Nanobody substitutions against a PTS EIIA domain protein

The target was a PTS EIIA type-1 domain-containing protein from Peptostreptococcaceae.

Target sequence: MFPIFKKKKKQEVITSCISGKIVPIEKVNDGVFSAKILGEGVGIYPHEEIVLSPCDGEIVSVMQETKHAIGIKTSNNMEILIHVGINTVSMKGLGFDIFVKEGDKVSKGDKLISFSRTLIKDNNLDDVVIMVVTNSDQFENIDFKTDIDEVSNDTIILSLDNK

Starting nanobody, numbered sequentially rather than by an antibody scheme: QVQLVESGGGLVQAGGSLRLSCAASGFTYSNYAFAWYRQAPGKEREWVAAIRSGSDLTKYADSVKGRFTISRDNAKNTVYLQMNSLKPEDTAVYYCYVGFIFEYWGQGTQVTVSA

A model of the two together, with the target as the first chain:
Amino acid sequence: MFPIFKKKKKQEVITSCISGKIVPIEKVNDGVFSAKILGEGVGIYPHEEIVLSPCDGEIVSVMQETKHAIGIKTSNNMEILIHVGINTVSMKGLGFDIFVKEGDKVSKGDKLISFSRTLIKDNNLDDVVIMVVTNSDQFENIDFKTDIDEVSNDTIILSLDNK
Amino acid sequence: QVQLVESGGGLVQAGGSLRLSCAASGFTYSNYAFAWYRQAPGKEREWVAAIRSGSDLTKYADSVKGRFTISRDNAKNTVYLQMNSLKPEDTAVYYCYVGFIFEYWGQGTQVTVSA
Repeated sequence: MFPIFKKKKKQEVITSCISGKIVPIEKVNDGVFSAKILGEGVGIYPHEEIVLSPCDGEIVSVMQETKHAIGIKTSNNMEILIHVGINTVSMKGLGFDIFVKEGDKVSKGDKLISFSRTLIKDNNLDDVVIMVVTNSDQFENIDFKTDIDEVSNDTIILSLDNK
Repeated sequence: QVQLVESGGGLVQAGGSLRLSCAASGFTYSNYAFAWYRQAPGKEREWVAAIRSGSDLTKYADSVKGRFTISRDNAKNTVYLQMNSLKPEDTAVYYCYVGFIFEYWGQGTQVTVSA
């Protein structure tokens, strides 16, 4: 007798937005992100200079002047902040480009932000790329996979069952 | 546009109290944090306390835990830092900060705690 294939619970699958070394968000020494006041997350010390969309979704916020941060909302209402560097707003957009605007629909792998690691370093700033689920309290057991150390844009870093 | 206006700094004796205020405007996002940072002369800026928008979730640096209280008034879109049992080590410029996809800083307000 074959088991009945019930409709599978759809998993929310989030990949790394950039190739690099992943760490738990607590190891990002900024205060606000590392205290998790904005939600569960990770830091990725990048090997690349281009941020790709970690999922399908809609762009819900963009820092148009400073170009260092984007908010994405998935179909399951997960809100993901992607933030390049610490205090990089002080660079006033120098070395950053954004390729999307509020309201855009995006697919996994779409280009979001490019940035210059050299310019961030020259300004004595940390180039860690931060990914935070800003509505973490609406999801059970958010558990980012940080035990794998190195990630690429294809590496799944978060899988959640649908509510 | 985002605007952050701090007030309430001043000179106070050790053991005294001050209340800092930060009025915020110009954003509509629902998931952000207000935070207080401080910078003493010759030192790096350090985080002091944070409060999440729309909840009672607060976090404090160990050096101020139990003495400082962060709060907000949603009707006024204003964040407060109540500072009690002040020490000379608390002397610094205190900055209001809003974090989410943007990092906006106020101009700072000076707090001076005399021995």

All structures and binding outcomes here were computational predictions, and none was measured.

The first mutant was Y32Q+I51L+Y97T. The binder's Tyr32 and Ile51 grazed target Leu38 and Ile37, respectively, and its Tyr97 in CDR3 rested on target Val32. Basically, these substitutions pushed predicted binding nowhere. The mutant had no reliable pose, so the tie said little about the individual positions. The starting design remained the reference, meaning the best design so far.

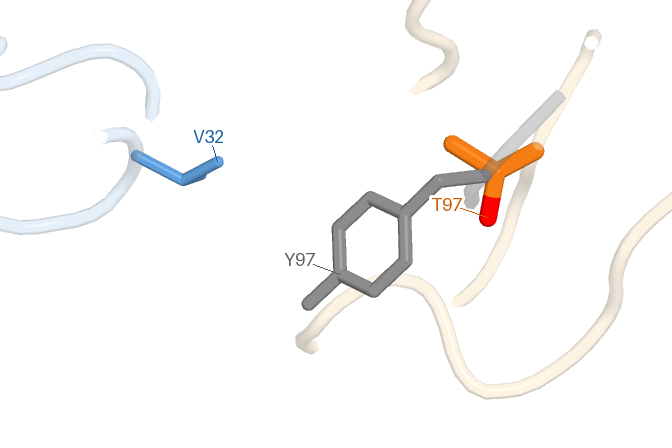
Y97T beside target Val32, with the old side chain in gray, the new one in orange and target residues in blue. In every panel, a dashed line is a polar contact in that particular model; the text counts only contacts that most of the models share.

S30D+N31D altered CDR1, where Ser30 had no stable contact and Asn31 hydrogen-bonded to target Glu79. As a variant of the reference, this was predicted to be a far stronger binder, and it became the new reference. Neither aspartate held a steady contact. Elsewhere, the binder's Tyr37 and Arg52 gained hydrogen bonds to the backbone of target Val32 and Ile37, respectively, while Arg52 lost its salt bridge to target Asp137. The benefit may have come indirectly, through a better seating of the binder.

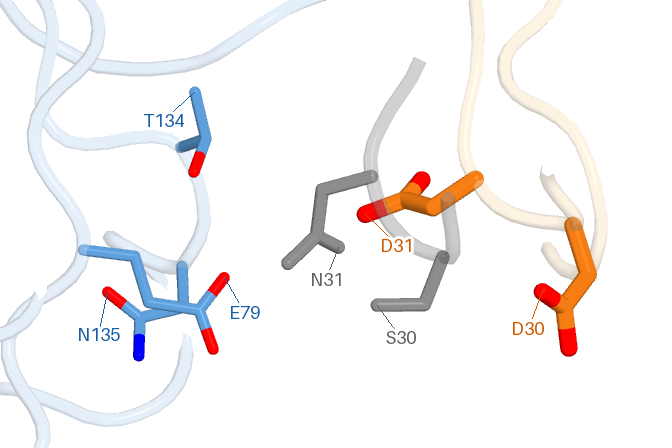
N31D and S30D with target Glu79, Thr134 and Asn135.

In I51L+R52L+I101M, the old Ile51 only brushed target Ile37, but its CDR2 neighbor Arg52 hydrogen-bonded to the backbone of target Ile37 and Thr134 and leaned on Ile37 and Leu38. Ile101 in CDR3 covered target Ser61, Met63, Ala69, Ile70 and Leu81. What followed for modelled binding was severe impairment, with no dependable pose. Leucine cannot make arginine's side-chain hydrogen bonds, a plausible cause, although the other substitutions could have contributed.

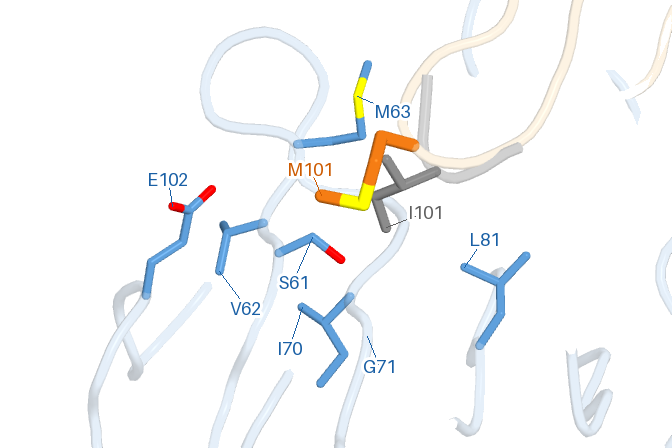
I101M laid onto the reference pose, near target Ser61, Met63, Ile70 and Leu81.

R52S+K59I replaced the same arginine along with Lys59, which lay against target Ala35. This pushed predicted binding sharply downward and left the pose uncertain. Serine can hydrogen-bond, but it was probably too short to reach the backbone that arginine had held.

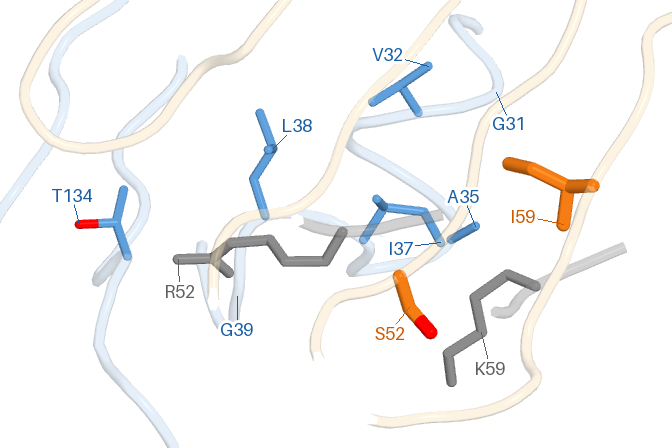
R52S and K59I with target Ala35, Ile37, Leu38 and Thr134.

Next came G54S+F100G. Gly54 in CDR2 had no lasting contact, and Phe100 in CDR3 sat against target Thr134. The mutant was computed to bind more strongly and took over as the reference. Ser54 also stayed clear of the target, Gly100 just skimmed target Leu38, Leu81 and Thr134, and the binder's Ala33 and Glu103 lost some packing. The contacts did not explain the gain, though glycine may have let CDR3 settle more comfortably.

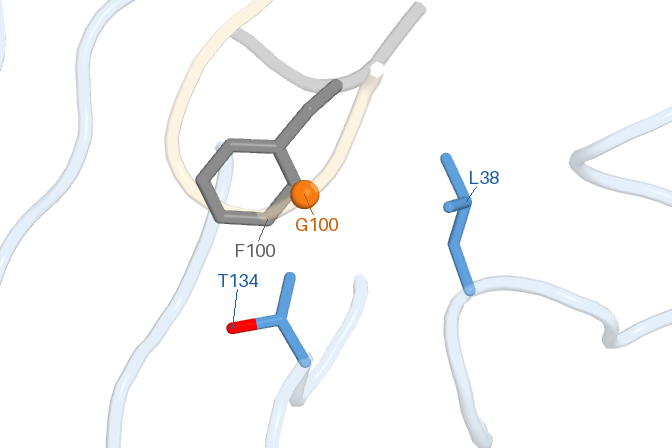
F100G with target Leu38 and Thr134.

R52Y+G100A changed that lightly touching glycine and the arginine bonded to the backbone of target Ile37 and Thr134. The predicted result was a large impairment, and no convincing pose emerged. Tyrosine's rigid ring and single hydroxyl seemed a poor stand-in for a flexible side chain with several hydrogen-bond donors. The effect of alanine could not be separated out.

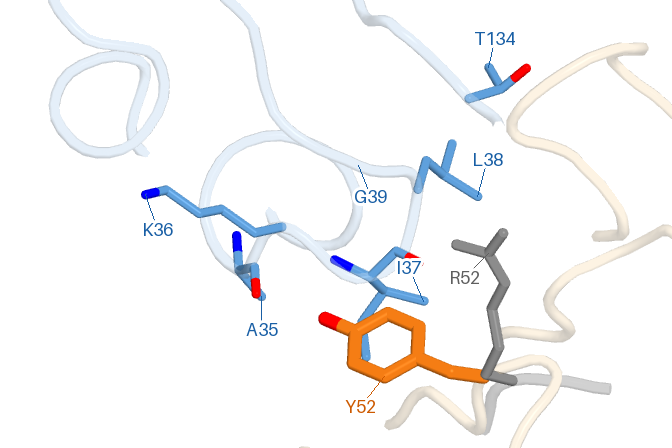
R52Y laid onto the reference pose, near target Ile37, Leu38 and Thr134.

Y29D+L57R+I101V touched every CDR. Tyr29 hydrogen-bonded to the backbone of target Val60, and Leu57 rested on target Ile37. Ile101 now made a backbone hydrogen bond to target Ser61 and lay against Gly71, Glu79, Ile80 and Leu81. Together the substitutions pushed expected binding downward. Asp29 lost its contact, and Val101 kept to target Met63 and Leu81. Arg57 stayed on target Ile37 and added a hydrogen bond to the Lys36 backbone and a salt bridge to Asp137, so new polar contacts were evidently no guarantee of a gain.

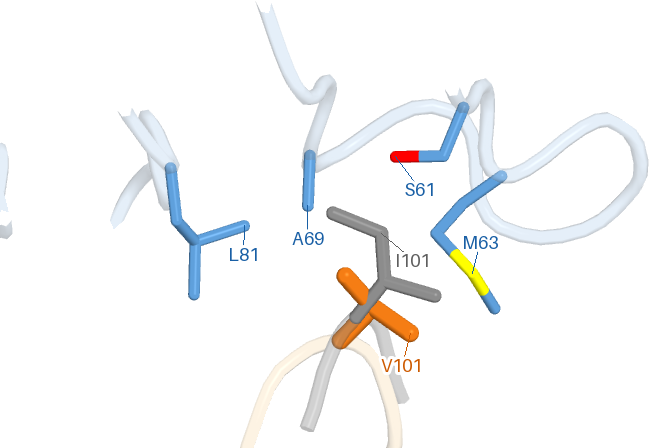
I101V with target Ser61, Met63, Ala69 and Leu81, the old binder laid onto the new pose.

Y29P+A33V+I101K replaced the same Tyr29 and Ile101, plus Ala33 in CDR1, which grazed target Ile37 and Leu38. This variant was predicted to be about as effective as the reference and was not kept. Pro29 made no stable contact, and Lys101 leaned only on target Ser61. Val33, however, nestled against target Val32, Ile37 and Leu38, and the binder's Glu103 gained packing on target Met63 and His83. Gains and losses may have cancelled.

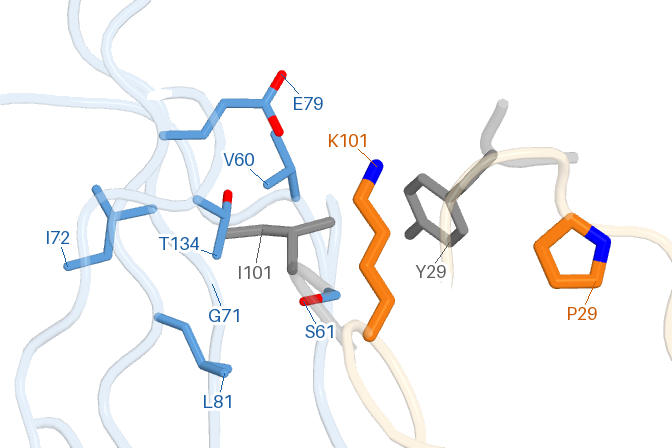
I101K and Y29P with target Val60, Ser61, Glu79 and Leu81.

Before K59N+F102I, Lys59 lay across target Ala35 and Ile37, and Phe102 in CDR3 brushed target Ser61, Met63 and Leu81. What followed for computed binding was impairment. Asn59 kept target Ala35 and hydrogen-bonded to the Gly31 backbone, while Ile102 rested on target Ser61. Despite some new packing elsewhere, the binder's Tyr37 and Tyr97 both stopped packing against target Val32, and uncovering that hydrophobic side chain may have been the cost.

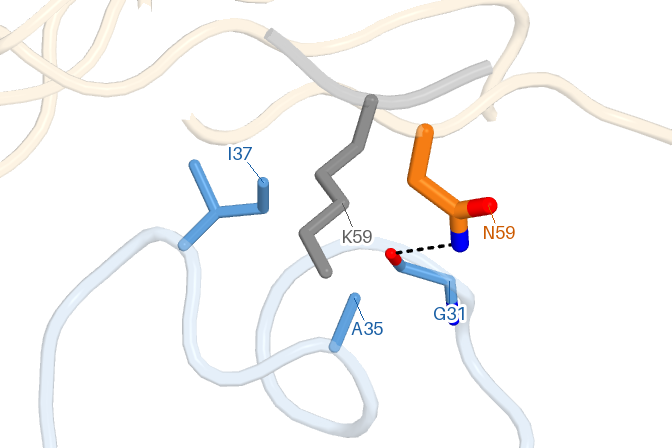
K59N with target Gly31, Ala35 and Ile37.

D30S+S55T involved residues in CDR1 and CDR2 that had no steady hold on the target. Basically, predicted binding went nowhere, and the reference stayed. The new residues made no stable contacts either. Since Asp30 could revert without apparent loss, N31D looked like the likelier source of the earlier CDR1 gain, though it was never tested alone.

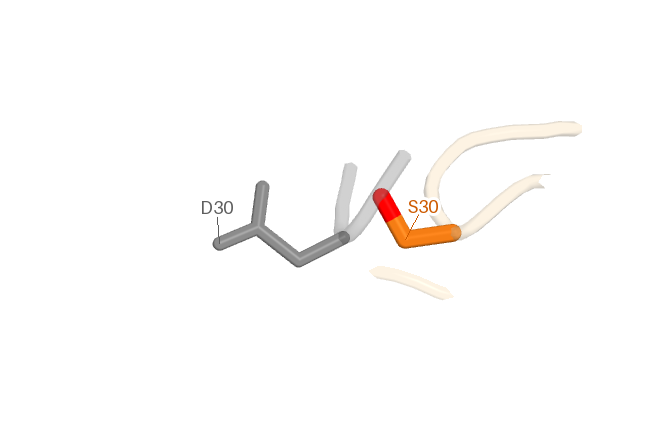
D30S, with no target residue close enough to be drawn.

R52L+L57W+G100Q replaced the backbone-binding Arg52, the Leu57 lying on target Ile37, and the Gly100 skimming target Leu38, Leu81 and Thr134. The mutant was modelled as a much weaker binder, without a trustworthy pose. Losing arginine's hydrogen bonds was again a likely reason, and the larger residues at 57 and 100 may have added crowding.

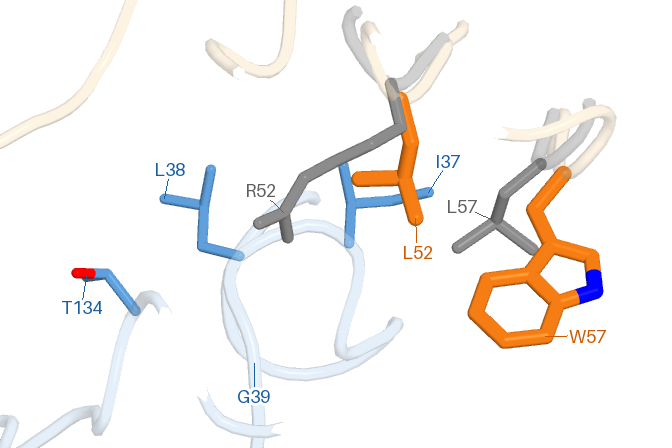
L57W and R52L laid onto the reference pose, near target Ile37, Leu38, Gly39 and Thr134.

In S55T+G99L+I101E, the old Ser55 had no steady contact and Gly99 in CDR3 only just reached target Leu38. Ile101 held target Ser61 and the patch around Leu81. The predicted effect on binding was enhancement, and this became the reference. The pose shifted, with Leu99 settling against target Phe33 and Leu38 and the binder's Glu103 gaining packing on target Met63 and His83. Glu101 merely grazed target Met63, and Thr55 stayed clear. Leucine filling a hydrophobic spot was an attractive explanation, but it was not isolated from the other changes.

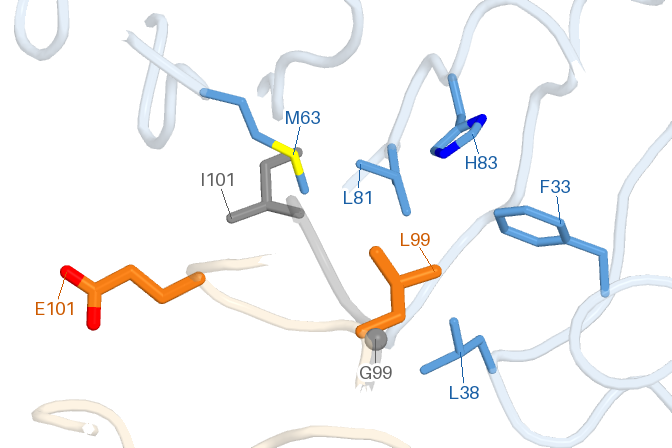
I101E and G99L with target Phe33, Leu38, Met63, Leu81 and His83, the old binder laid onto the new pose.

For Y29F+L57G+G100R, Tyr29 by now had no stable contact, Leu57 still lay on target Ile37, and Gly100 brushed target Met63. The substitutions pushed modelled binding steeply downward, and no pose was reliable. Glycine at 57 would have removed hydrophobic cover from target Ile37, while arginine at 100 may have crowded CDR3 or restricted its shape.

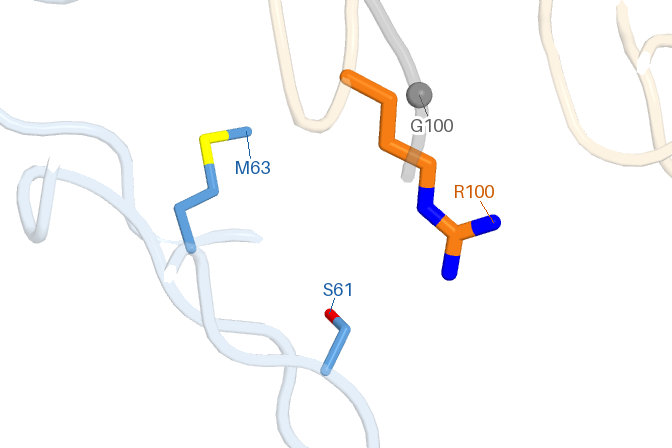
G100R with target Ser61 and Met63.

Y29A+R52W+T58V changed the noncontacting Tyr29, the Thr58 that grazed target Ile37, and Arg52, which now hydrogen-bonded to the backbone of target Ile37, Leu38 and Thr134. This variant was expected to bind far more weakly and had no settled pose. Tryptophan offered bulk but probably could not reproduce those bonds. As the other replaced residues hardly met the target, position 52 was the main suspect.

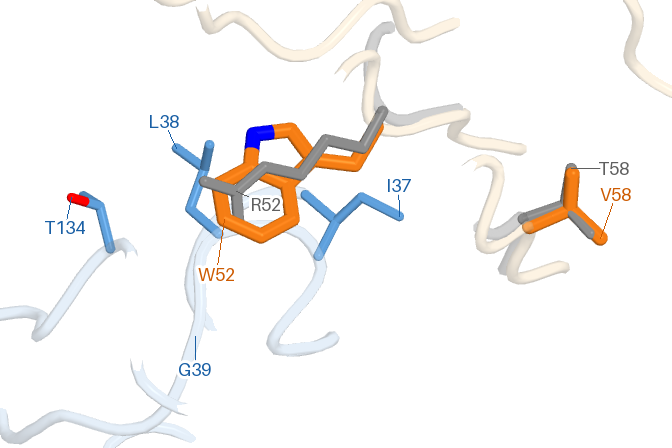
R52W and T58V laid onto the reference pose, near target Ile37, Leu38, Gly39 and Thr134.

L99W+F102Y+E103S reworked CDR3. Leu99 sat on target Phe33 and Leu38, and Phe102 skimmed target Met63. Glu103 hydrogen-bonded to target His68 and His83 and lay against Met63, His83 and Val89. A large predicted impairment followed. Trp99 spread further, onto target Val32, Leu81 and His83, but Tyr102 and Ser103 only brushed target Val89. The binder's Ala33 also lost its packing on target Leu38, and its Tyr37 lost the bond to the target Val32 backbone. Serine was presumably too short to reach the histidines, and tryptophan may have nudged its neighbors out of place.

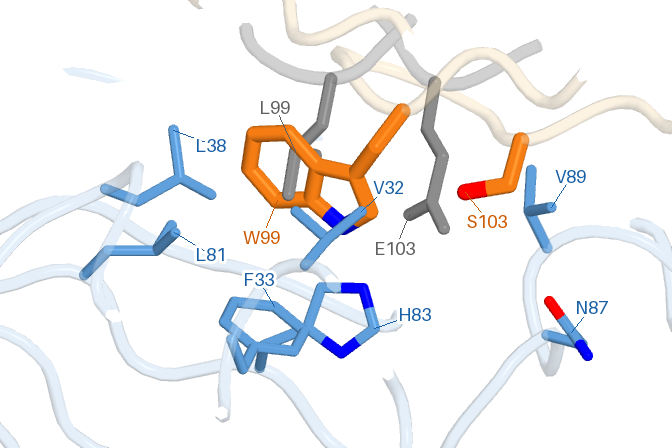
L99W and E103S with target Val32, Phe33, Leu38, Leu81, His83 and Val89.

A50M+R52M+E103I replaced Ala50, a CDR2 residue against target Ile37, along with the backbone-binding Arg52 and the histidine-binding Glu103. This pushed computed binding far downward. In a different pose, Met50 lay on target Ile37 and Leu38, Met52 moved to target Phe33, and Ile103 had no stable contact. Hydrophobic side chains apparently could not replace the directional bonds that had positioned the binder.

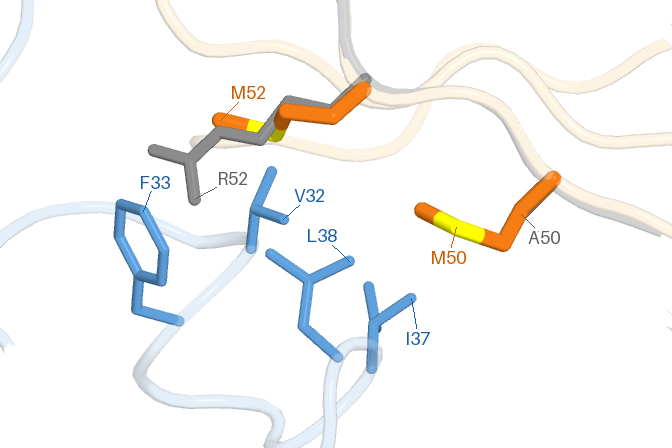
R52M and A50M with target Val32, Phe33, Ile37 and Leu38, the old binder laid onto the new pose.

The best design overall carried S30D+N31D+G54S+S55T+G99L+F100G+I101E. It had a confidently modelled interface and was predicted to bind far better than the starting nanobody.

Final sequence: QVQLVESGGGLVQAGGSLRLSCAASGFTYDDYAFAWYRQAPGKEREWVAAIRSSTDLTKYADSVKGRFTISRDNAKNTVYLQMNSLKPEDTAVYYCYVLGEFEYWGQGTQVTVSA

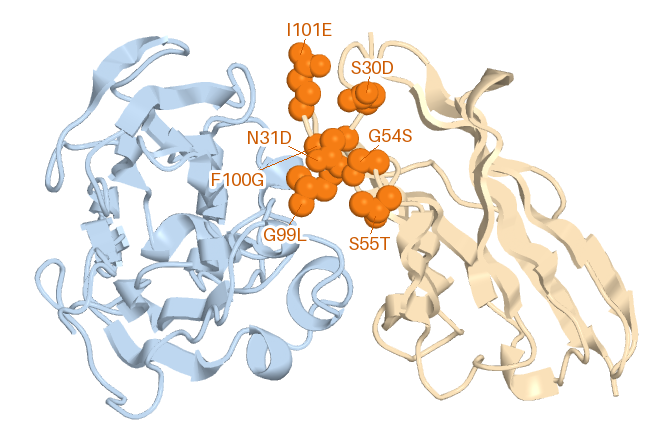
The whole final complex, with the target in pale blue, the binder in pale orange and side chains that differ from the start as orange spheres.

The predictions favored two polar anchors on the binder: Arg52, donating hydrogen bonds to the backbone of target Ile37, Leu38 and Thr134, and Glu103, whose carboxylate engaged target His68 and His83. Every mutant that replaced either was predicted to be far worse, though each carried other substitutions too.

Around those anchors, the models favored covering the target's hydrophobic stretch from Val32 to Leu38. That meant aromatic Tyr37 and Tyr97 on target Val32, Trp47 on target Gly31 and Ala35, Ala50, Leu57 and the long stem of Lys59 on target Ile37, and a medium-sized aliphatic Leu99 on target Phe33 and Leu38, with Ala33 alongside. Asp31 and Gly100 seemed worth keeping despite having little or no direct contact, while positions 30, 55 and 101 looked more tolerant. The predictions argued against replacing either anchor, uncovering target Val32 or Ile37, enlarging Gly100, or accepting extra contacts at the expense of the anchoring hydrogen bonds.